The starting design is a 64-residue minibinder that lays its first strand, parts of two other strands and a helix against its target, a MoaD/ThiS family protein from the TACK group.

Target sequence: MPRVRFRFYLTAREVIGSKEVEVEPPGPTLGEALAALRERLGEKSRVVFDGDGSLKAHYTLIMDGEVIRLPRGLSREIPDGAVIDVLPPVGGG

Starting design: HRILLFLRRNGRYLIFIFLVKDENGKNVFRVEQYDITKKGAPEIVEIFDKFEDAYDDFDARLHQ

In silico complex, binder last:
Amino acid sequence: MPRVRFRFYLTAREVIGSKEVEVEPPGPTLGEALAALRERLGEKSRVVFDGDGSLKAHYTLIMDGEVIRLPRGLSREIPDGAVIDVLPPVGGG
Amino acid sequence: HRILLFLRRNGRYLIFIFLVKDENGKNVFRVEQYDITKKGAPEIVEIFDKFEDAYDDFDARLHQ
């Protein structure tokens, strides 16, 4: 079971109250890590997730300098100790 | 290949974070600051290996 660290920026950081949240999902995939994150955040998850459990549109996930495309990337296996940056939309406007 | 990750304006300055490849093909994060009253190249360019470090520089410039 990988330990995965999600990092937040801008408004998401303020709402969540931390720069980083660590999860230990029951399986190795990004989808499982995101589900664990959603559960960990509880009511605060709505800053990053929609009501159906999917990541909000126009959020970007970055791991190891690579943009991870969804939904295709949900089946991607995540190494133990991974750091994933959760970027809100490009322009805050 | 250049991917725009963040763009914000602070007065006459536009500040960008891009994801780009360096000369060895490695992905790096590039912070650029432009003065909108001037033409040409950015007045400031900084390169970071980690997004968090690029964001910290970007955020500092956004509140300068």

On the binder's first strand, Leu4 to Arg8 run alongside the target's C-terminal tail, with hydrogen bonds to the backbone of target Val90. Binder Leu5 and Phe29 cover a hydrophobic patch formed by target Ile62 and Leu87, while binder Asn27 hydrogen-bonds to the backbone of target Gly65. From the binder's helix, Phe51, Glu52 and Tyr55 meet the surface around target Arg7, Tyr9 and Leu10. All structures and binding effects here are model predictions, and experiments might show otherwise. Every swap is in the binder, and each variant is built on the best design so far.

The first variant combines L5R and F29Y. Leu5 rests on target Ile62 and Leu87, and Phe29 on target Ile62 and Gly65. The modelled interaction gets far weaker, and the binder has no reliable placement. A likely cause is the cost of burying arginine's charge against hydrophobic side chains, though the tyrosine may contribute.

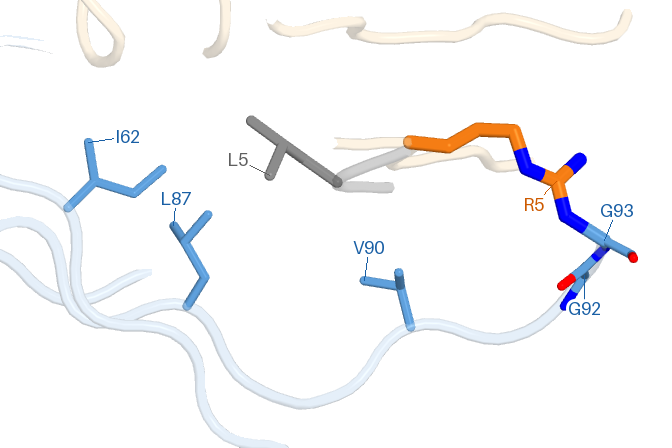
L5R is shown near target Ile62, Leu87 and Val90, with the old side chain gray, the new one orange and target residues blue. Throughout, dashed lines are the polar contacts of just the one model drawn; the discussion ignores those that don't recur across predictions.

L5Y changes the same leucine, while E52Y replaces the glutamate that forms a salt bridge with target Arg7. This variant is predicted to bind far worse. Its docking is uncertain, but a tyrosine ring may crowd the leucine's site, and the other tyrosine cannot supply the lost charge.

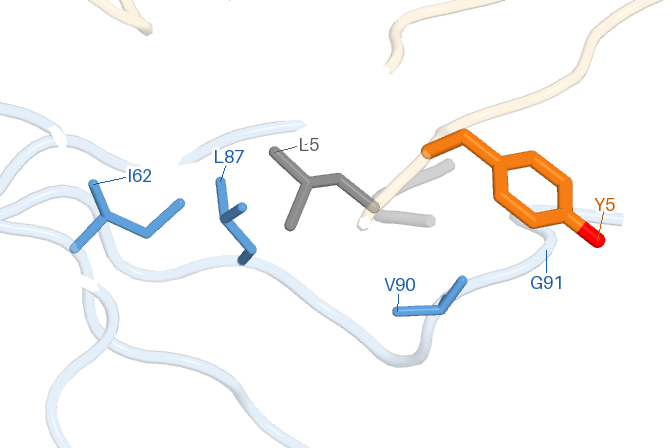
L5Y is shown with target Ile62, Leu87, Val90 and Gly91.

Next come R8M and F51D. Arg8 hydrogen-bonds to the backbone of target Val90 and lies along Gly91 and Gly92, while Phe51 sits against target Tyr9, Asp85 and Leu87. The predicted loss is large, and no dependable complex emerges. Aspartate would remove hydrophobic cover and put a negative charge near target Asp85, a plausible source of repulsion.

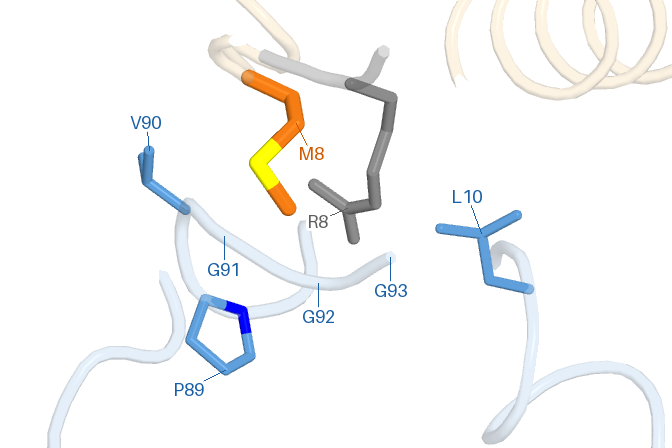
R8M appears beside target Leu10 and the tail from Pro89 to Gly93.

L5S and R8L alter both the leucine on target Ile62 and Leu87 and the arginine along the target's tail. The modelled interaction weakens. The binder shifts, Ser5 only grazes target Val90 and Gly91, and Leu8 finds no lasting partner. Binder Leu4 and Leu19 also leave target Val90 and Gly65, respectively. Serine is probably too small and polar to cover the patch.

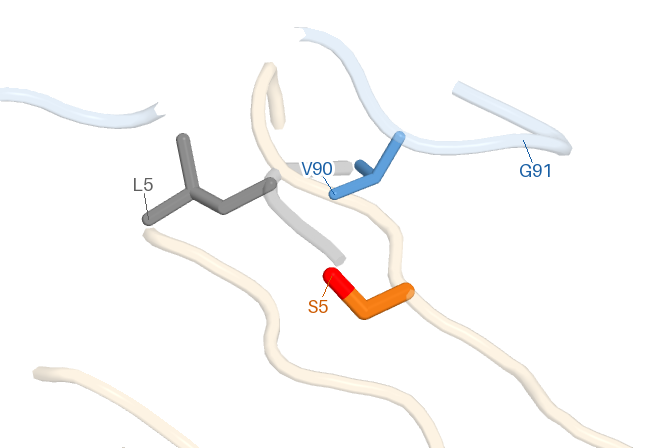
L5S is shown near target Val90 and Gly91, with the old binder laid onto the new pose.

N27Q lengthens the side chain bonded to target Gly65, and F51N replaces the ring against target Tyr9, Asp85 and Leu87. Predicted binding is far worse, with no clear arrangement of the two chains. Asparagine may be too polar for this largely hydrophobic site, and glutamine may misplace the hydrogen bond.

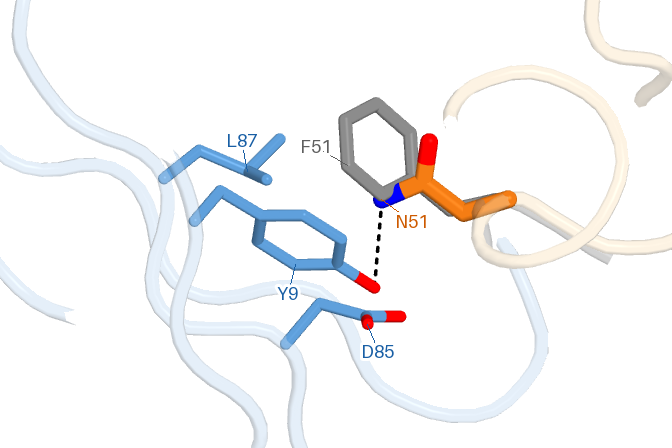
F51N is shown among target Tyr9, Asp85 and Leu87.

L19V and F29D change two residues that touch target Gly65, with Phe29 also reaching target Ile62. The result is a large predicted loss. The binder's position is unresolved, so the explanation is tentative: aspartate would be a poor partner for isoleucine, and valine has less reach than leucine.

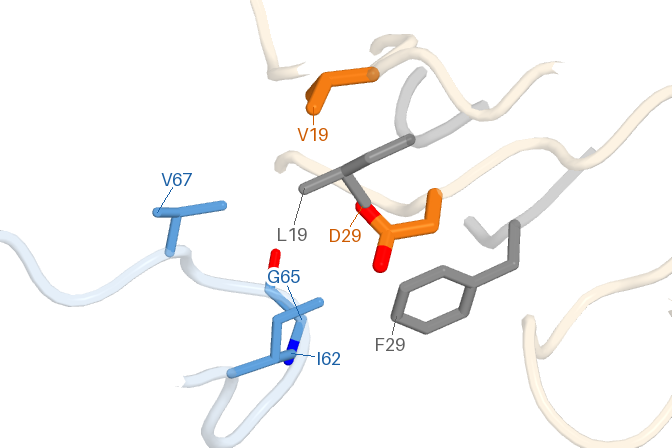
F29D and L19V are laid onto the earlier design's pose near target Ile62, Gly65 and Val67.

I3V trims a residue that only brushes target Val67 and Arg69, and E52A removes the salt bridge to target Arg7. The variant is predicted to bind worse. Val3 makes no stable contact, and Ala52 scarcely reaches target Arg7 and Tyr9. Leaving that arginine without a polar partner here seems the likelier cause.

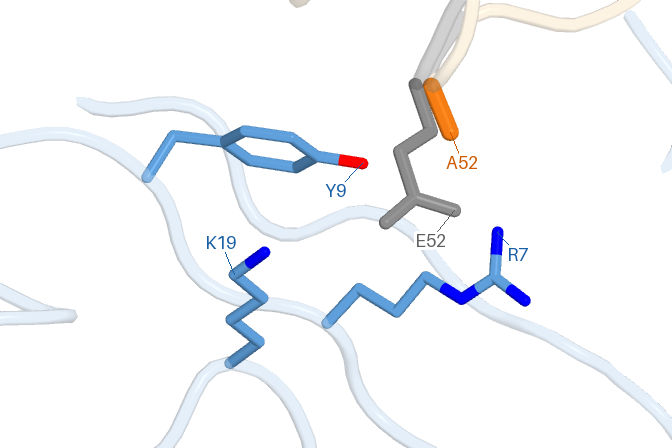
E52A is shown with target Arg7, Tyr9 and Lys19.

R8N shortens the residue along the target's tail, while F51Y adds a hydroxyl to the ring facing target Tyr9, Asp85 and Leu87. The modelled interaction becomes much weaker, and no trustworthy pose is found. There may be little room for the hydroxyl, although its effect cannot be separated from the loss of the arginine.

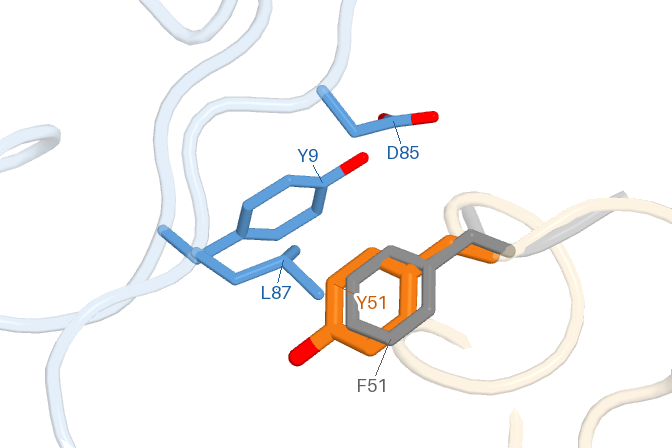
F51Y appears beside target Tyr9, Asp85 and Leu87.

L5P and F29V replace both residues resting on target Ile62. A large predicted loss follows, with the docking left uncertain. Proline lacks a backbone amide hydrogen and tends to disrupt strands, while valine would cover less of the patch than phenylalanine.

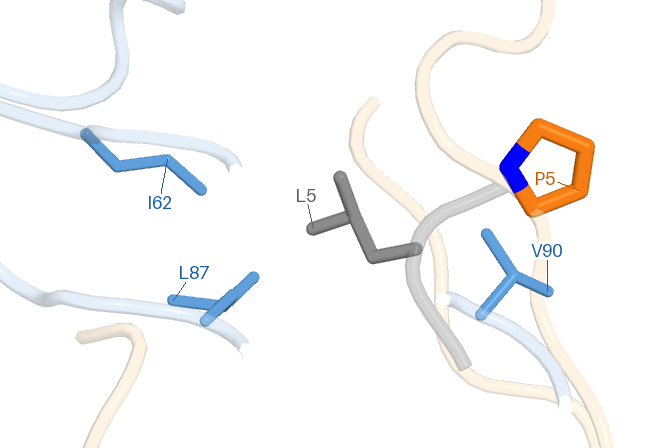
L5P is laid onto the earlier design's pose near target Ile62, Leu87 and Val90.

A41P changes a loop residue with no regular target contact, and F51M replaces the ring on target Tyr9, Asp85 and Leu87. The modelled interaction gets stronger, and both swaps are carried forward in the best design so far. Met51 keeps the same partners. Binder Phe6 now touches target Tyr9, binder Glu52 gains a backbone hydrogen bond to that tyrosine, and binder Tyr55 bonds to the backbone of target Leu10, although binder Phe29 leaves target Gly65. Flexible, hydrophobic methionine may let the helix settle more closely, and proline may help by stiffening the loop.

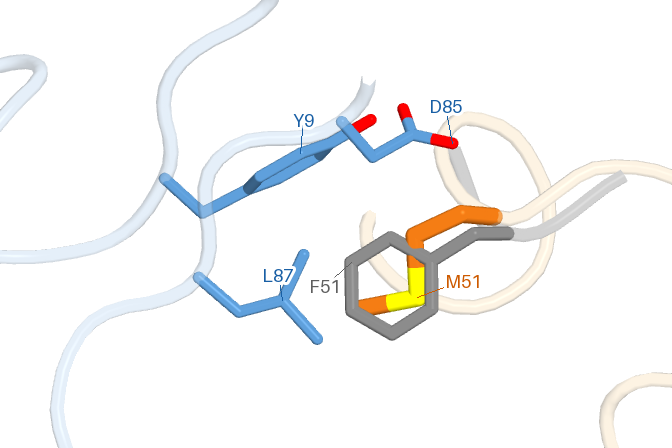
F51M is shown against target Tyr9, Asp85 and Leu87.

On this new background, F6M replaces a ring touching target Tyr9, Leu10, Leu87 and Pro88, and E52S replaces the glutamate paired with target Arg7. The variant is predicted to bind better, so these swaps are kept as well. Met6 contacts just target Tyr9 and Leu10, while Ser52 hydrogen-bonds to target Arg7 and retains the backbone bond to Tyr9. The salt bridge is thus dispensable here, perhaps because serine, unlike alanine, still offers a polar partner. The contacts do not readily explain the gain, and neither swap can be credited alone.

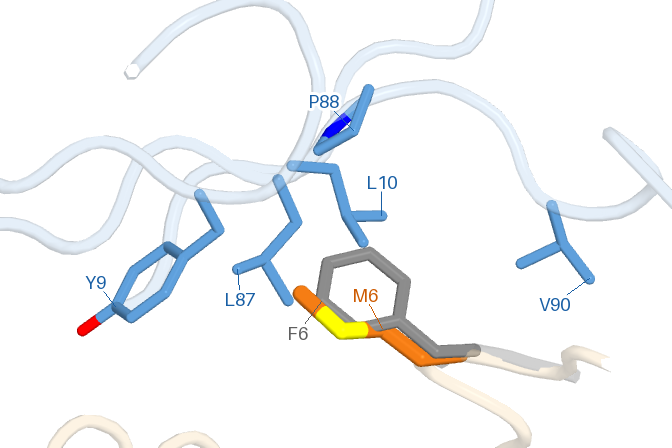
F6M is shown with target Tyr9, Leu10, Leu87, Pro88 and Val90.

L14N, on the second strand, and N24K, in a loop, change residues with no sustained target contact. Predicted binding stays about the same, and the swaps are not kept. Neither new side chain engages the target, which probably explains the indifference.

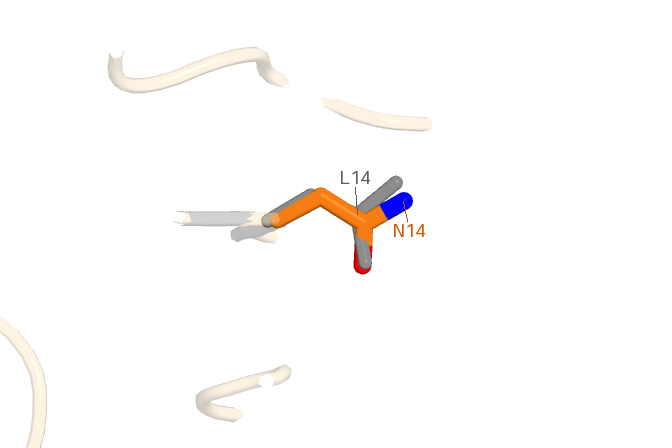
L14N is shown with no target residue close enough to draw.

M51D and Y55E introduce acids into the helix. Met51 lies on target Tyr9, Asp85 and Leu87, and Tyr55 meets target Tyr9, Leu10 and Arg13 while bonding to the Leu10 backbone. The predicted loss is large, and the binder has no convincing placement. Although glutamate could in principle pair with target Arg13, stripping hydrophobic cover and approaching target Asp85 with a like charge probably cost more.

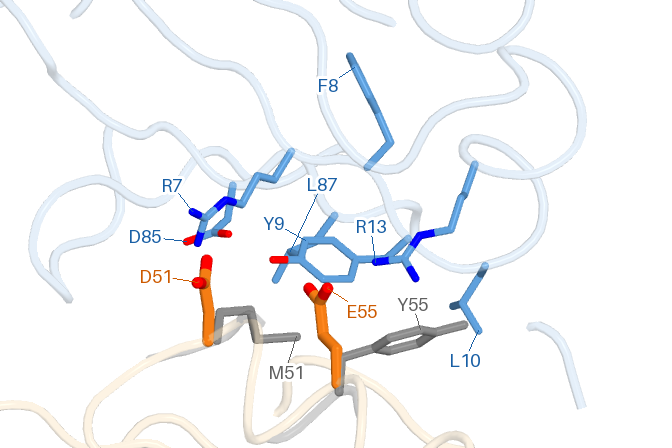
M51D and Y55E are laid onto the earlier design's pose near target Tyr9, Leu10, Arg13, Asp85 and Leu87.

L5Y enlarges the residue on target Ile62 and Leu87, and Y55M replaces the tyrosine on target Tyr9, Leu10 and Arg13. The modelled interaction is far weaker. In a shifted pose, Tyr5 keeps only target Leu87, and Met55 touches target Tyr9, Leu10, Leu87 and Pro88 without the former hydrogen bond. Binder Met6 slides from target Tyr9 and Leu10 to Pro88, Pro89 and Val90, and binder Asn27 loses its bond to target Gly65. Extra bulk at one position and a missing hydroxyl at the other may together unseat the binder.

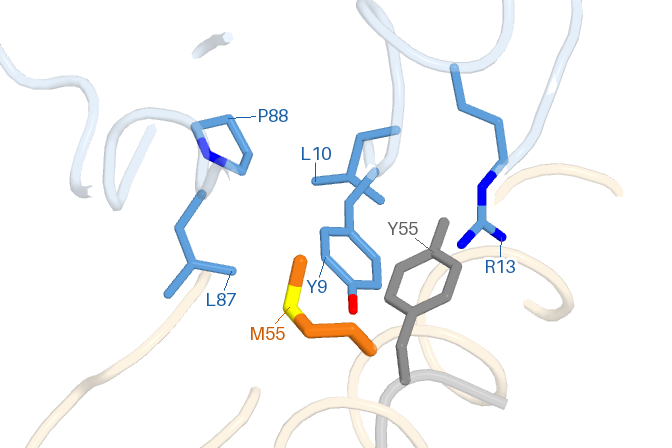
Y55M appears with target Tyr9, Leu10, Arg13, Leu87 and Pro88.

R8G removes a side chain that by now rests on target Leu10, and K21P changes a second-strand residue with no persistent target contact. There is essentially no predicted change, and the best design so far stands. Neither new residue holds on to the target, suggesting that the arginine's contact adds little at this stage.

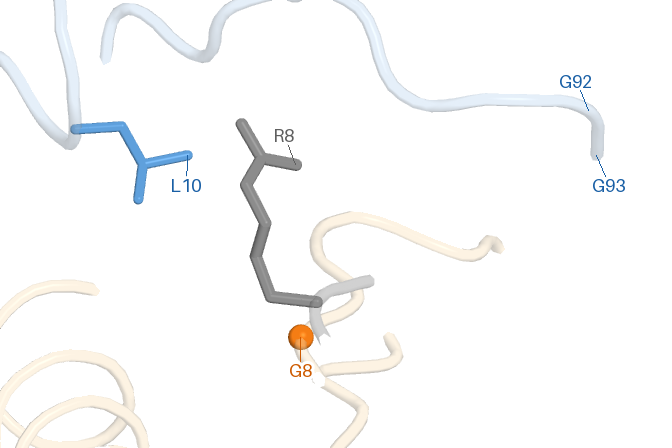
R8G is shown near target Leu10, Gly92 and Gly93.

Q33V and Y34W alter neighbouring third-strand residues outside the interface. The variant is predicted to bind about equally well and is not carried forward. Val33 and Trp34 also lack regular target contact, so their added hydrophobic surface presumably has nothing on the target to cover.

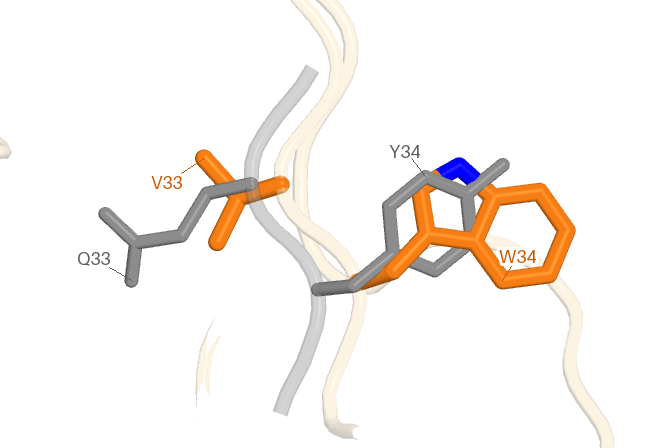
Q33V and Y34W are shown with no target residue within drawing range.

L5V shortens the leucine on target Ile62 and Leu87, and L7M changes a residue that now only skims target Val90. The modelled interaction gets weaker. Val5 retains target Leu87 but loses Ile62, while Met7 skims Val90 as before. This suggests that position 5 needs enough reach to span the patch.

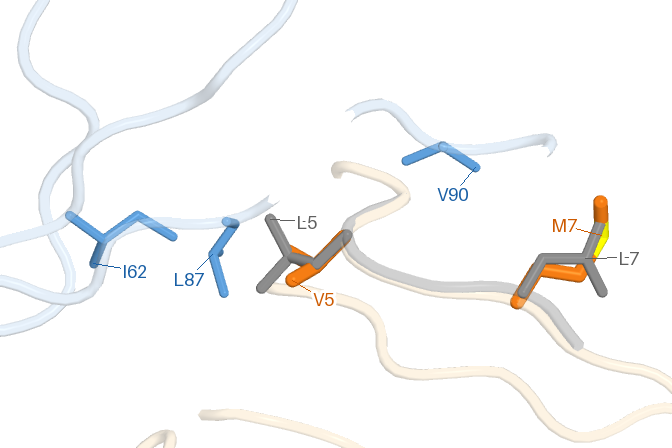
L5V and L7M appear beside target Ile62, Leu87 and Val90.

L4F enlarges the residue against target Val90, and Y55I replaces the tyrosine on target Tyr9, Leu10 and Arg13. Predicted binding falls sharply, leaving no well-defined complex. Isoleucine cannot reproduce the tyrosine's hydrogen bond to the target backbone, and phenylalanine may also crowd the target's tail.

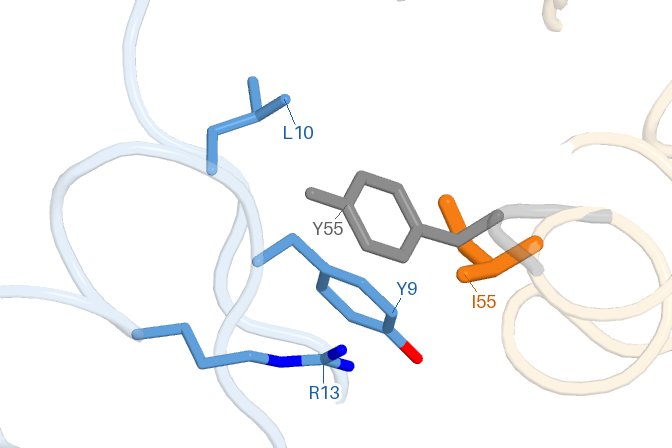
Y55I is shown with target Tyr9, Leu10 and Arg13.

L5M and R8T change the leucine on target Ile62 and Leu87 and the arginine on target Leu10. The variant is predicted to bind far worse, and its placement is too uncertain to supply an explanation. Since glycine is tolerated at position 8, suspicion falls on methionine, which is hydrophobic but lacks leucine's branched shape.

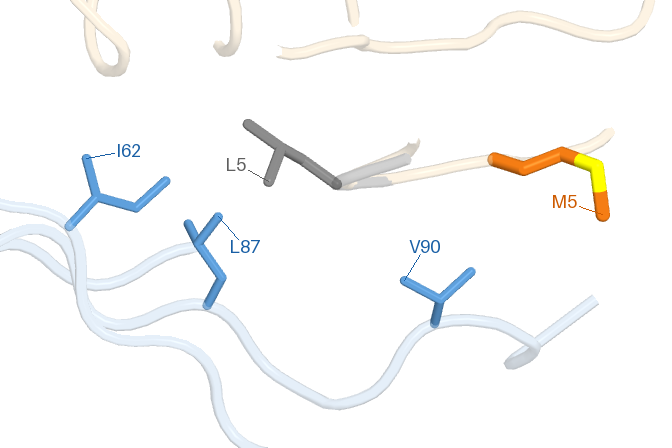
L5M is laid onto the earlier design's pose near target Ile62, Leu87 and Val90.

The best design overall carries F6M, A41P, F51M and E52S. It is predicted to bind far better than the starting design, and its interface is modelled with confidence.

Final design: HRILLMLRRNGRYLIFIFLVKDENGKNVFRVEQYDITKKGPPEIVEIFDKMSDAYDDFDARLHQ

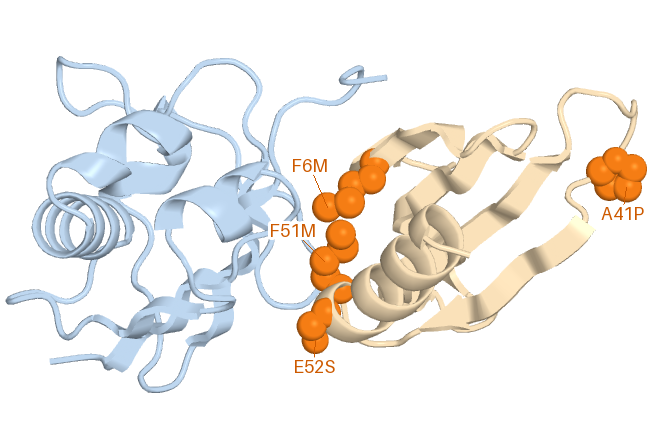
The final complex shows the target in pale blue and the binder in pale orange, with the side chains changed by F6M, A41P, F51M and E52S as orange spheres.

The predictions favor a binder that covers the target's hydrophobic surfaces at Ile62 and Leu87 and at Tyr9 and Leu10. On the binder's strands, this means leucine at position 5 spanning the first patch, supported by Phe29, with Met6 on the second patch, Leu4 against target Val90 and Asn27 bonded to target Gly65. On the helix, they favor flexible, hydrophobic methionine at 51, a polar partner for target Arg7 such as serine at 52, and tyrosine at 55, which both covers target Leu10 and bonds to its backbone.

Because the swaps come in pairs, these preferences remain inferences. Every variant that replaces binder Leu5, Phe29 or Tyr55 brings a predicted loss, as does every one with aspartate, asparagine or tyrosine at 51, or alanine or tyrosine at 52. The swaps tried at binder positions 14, 21, 24, 33 and 34 make little predicted difference. The predictions chiefly argue against putting charge on the hydrophobic patches or changing the size and shape of the leucine that spans target Ile62 and Leu87.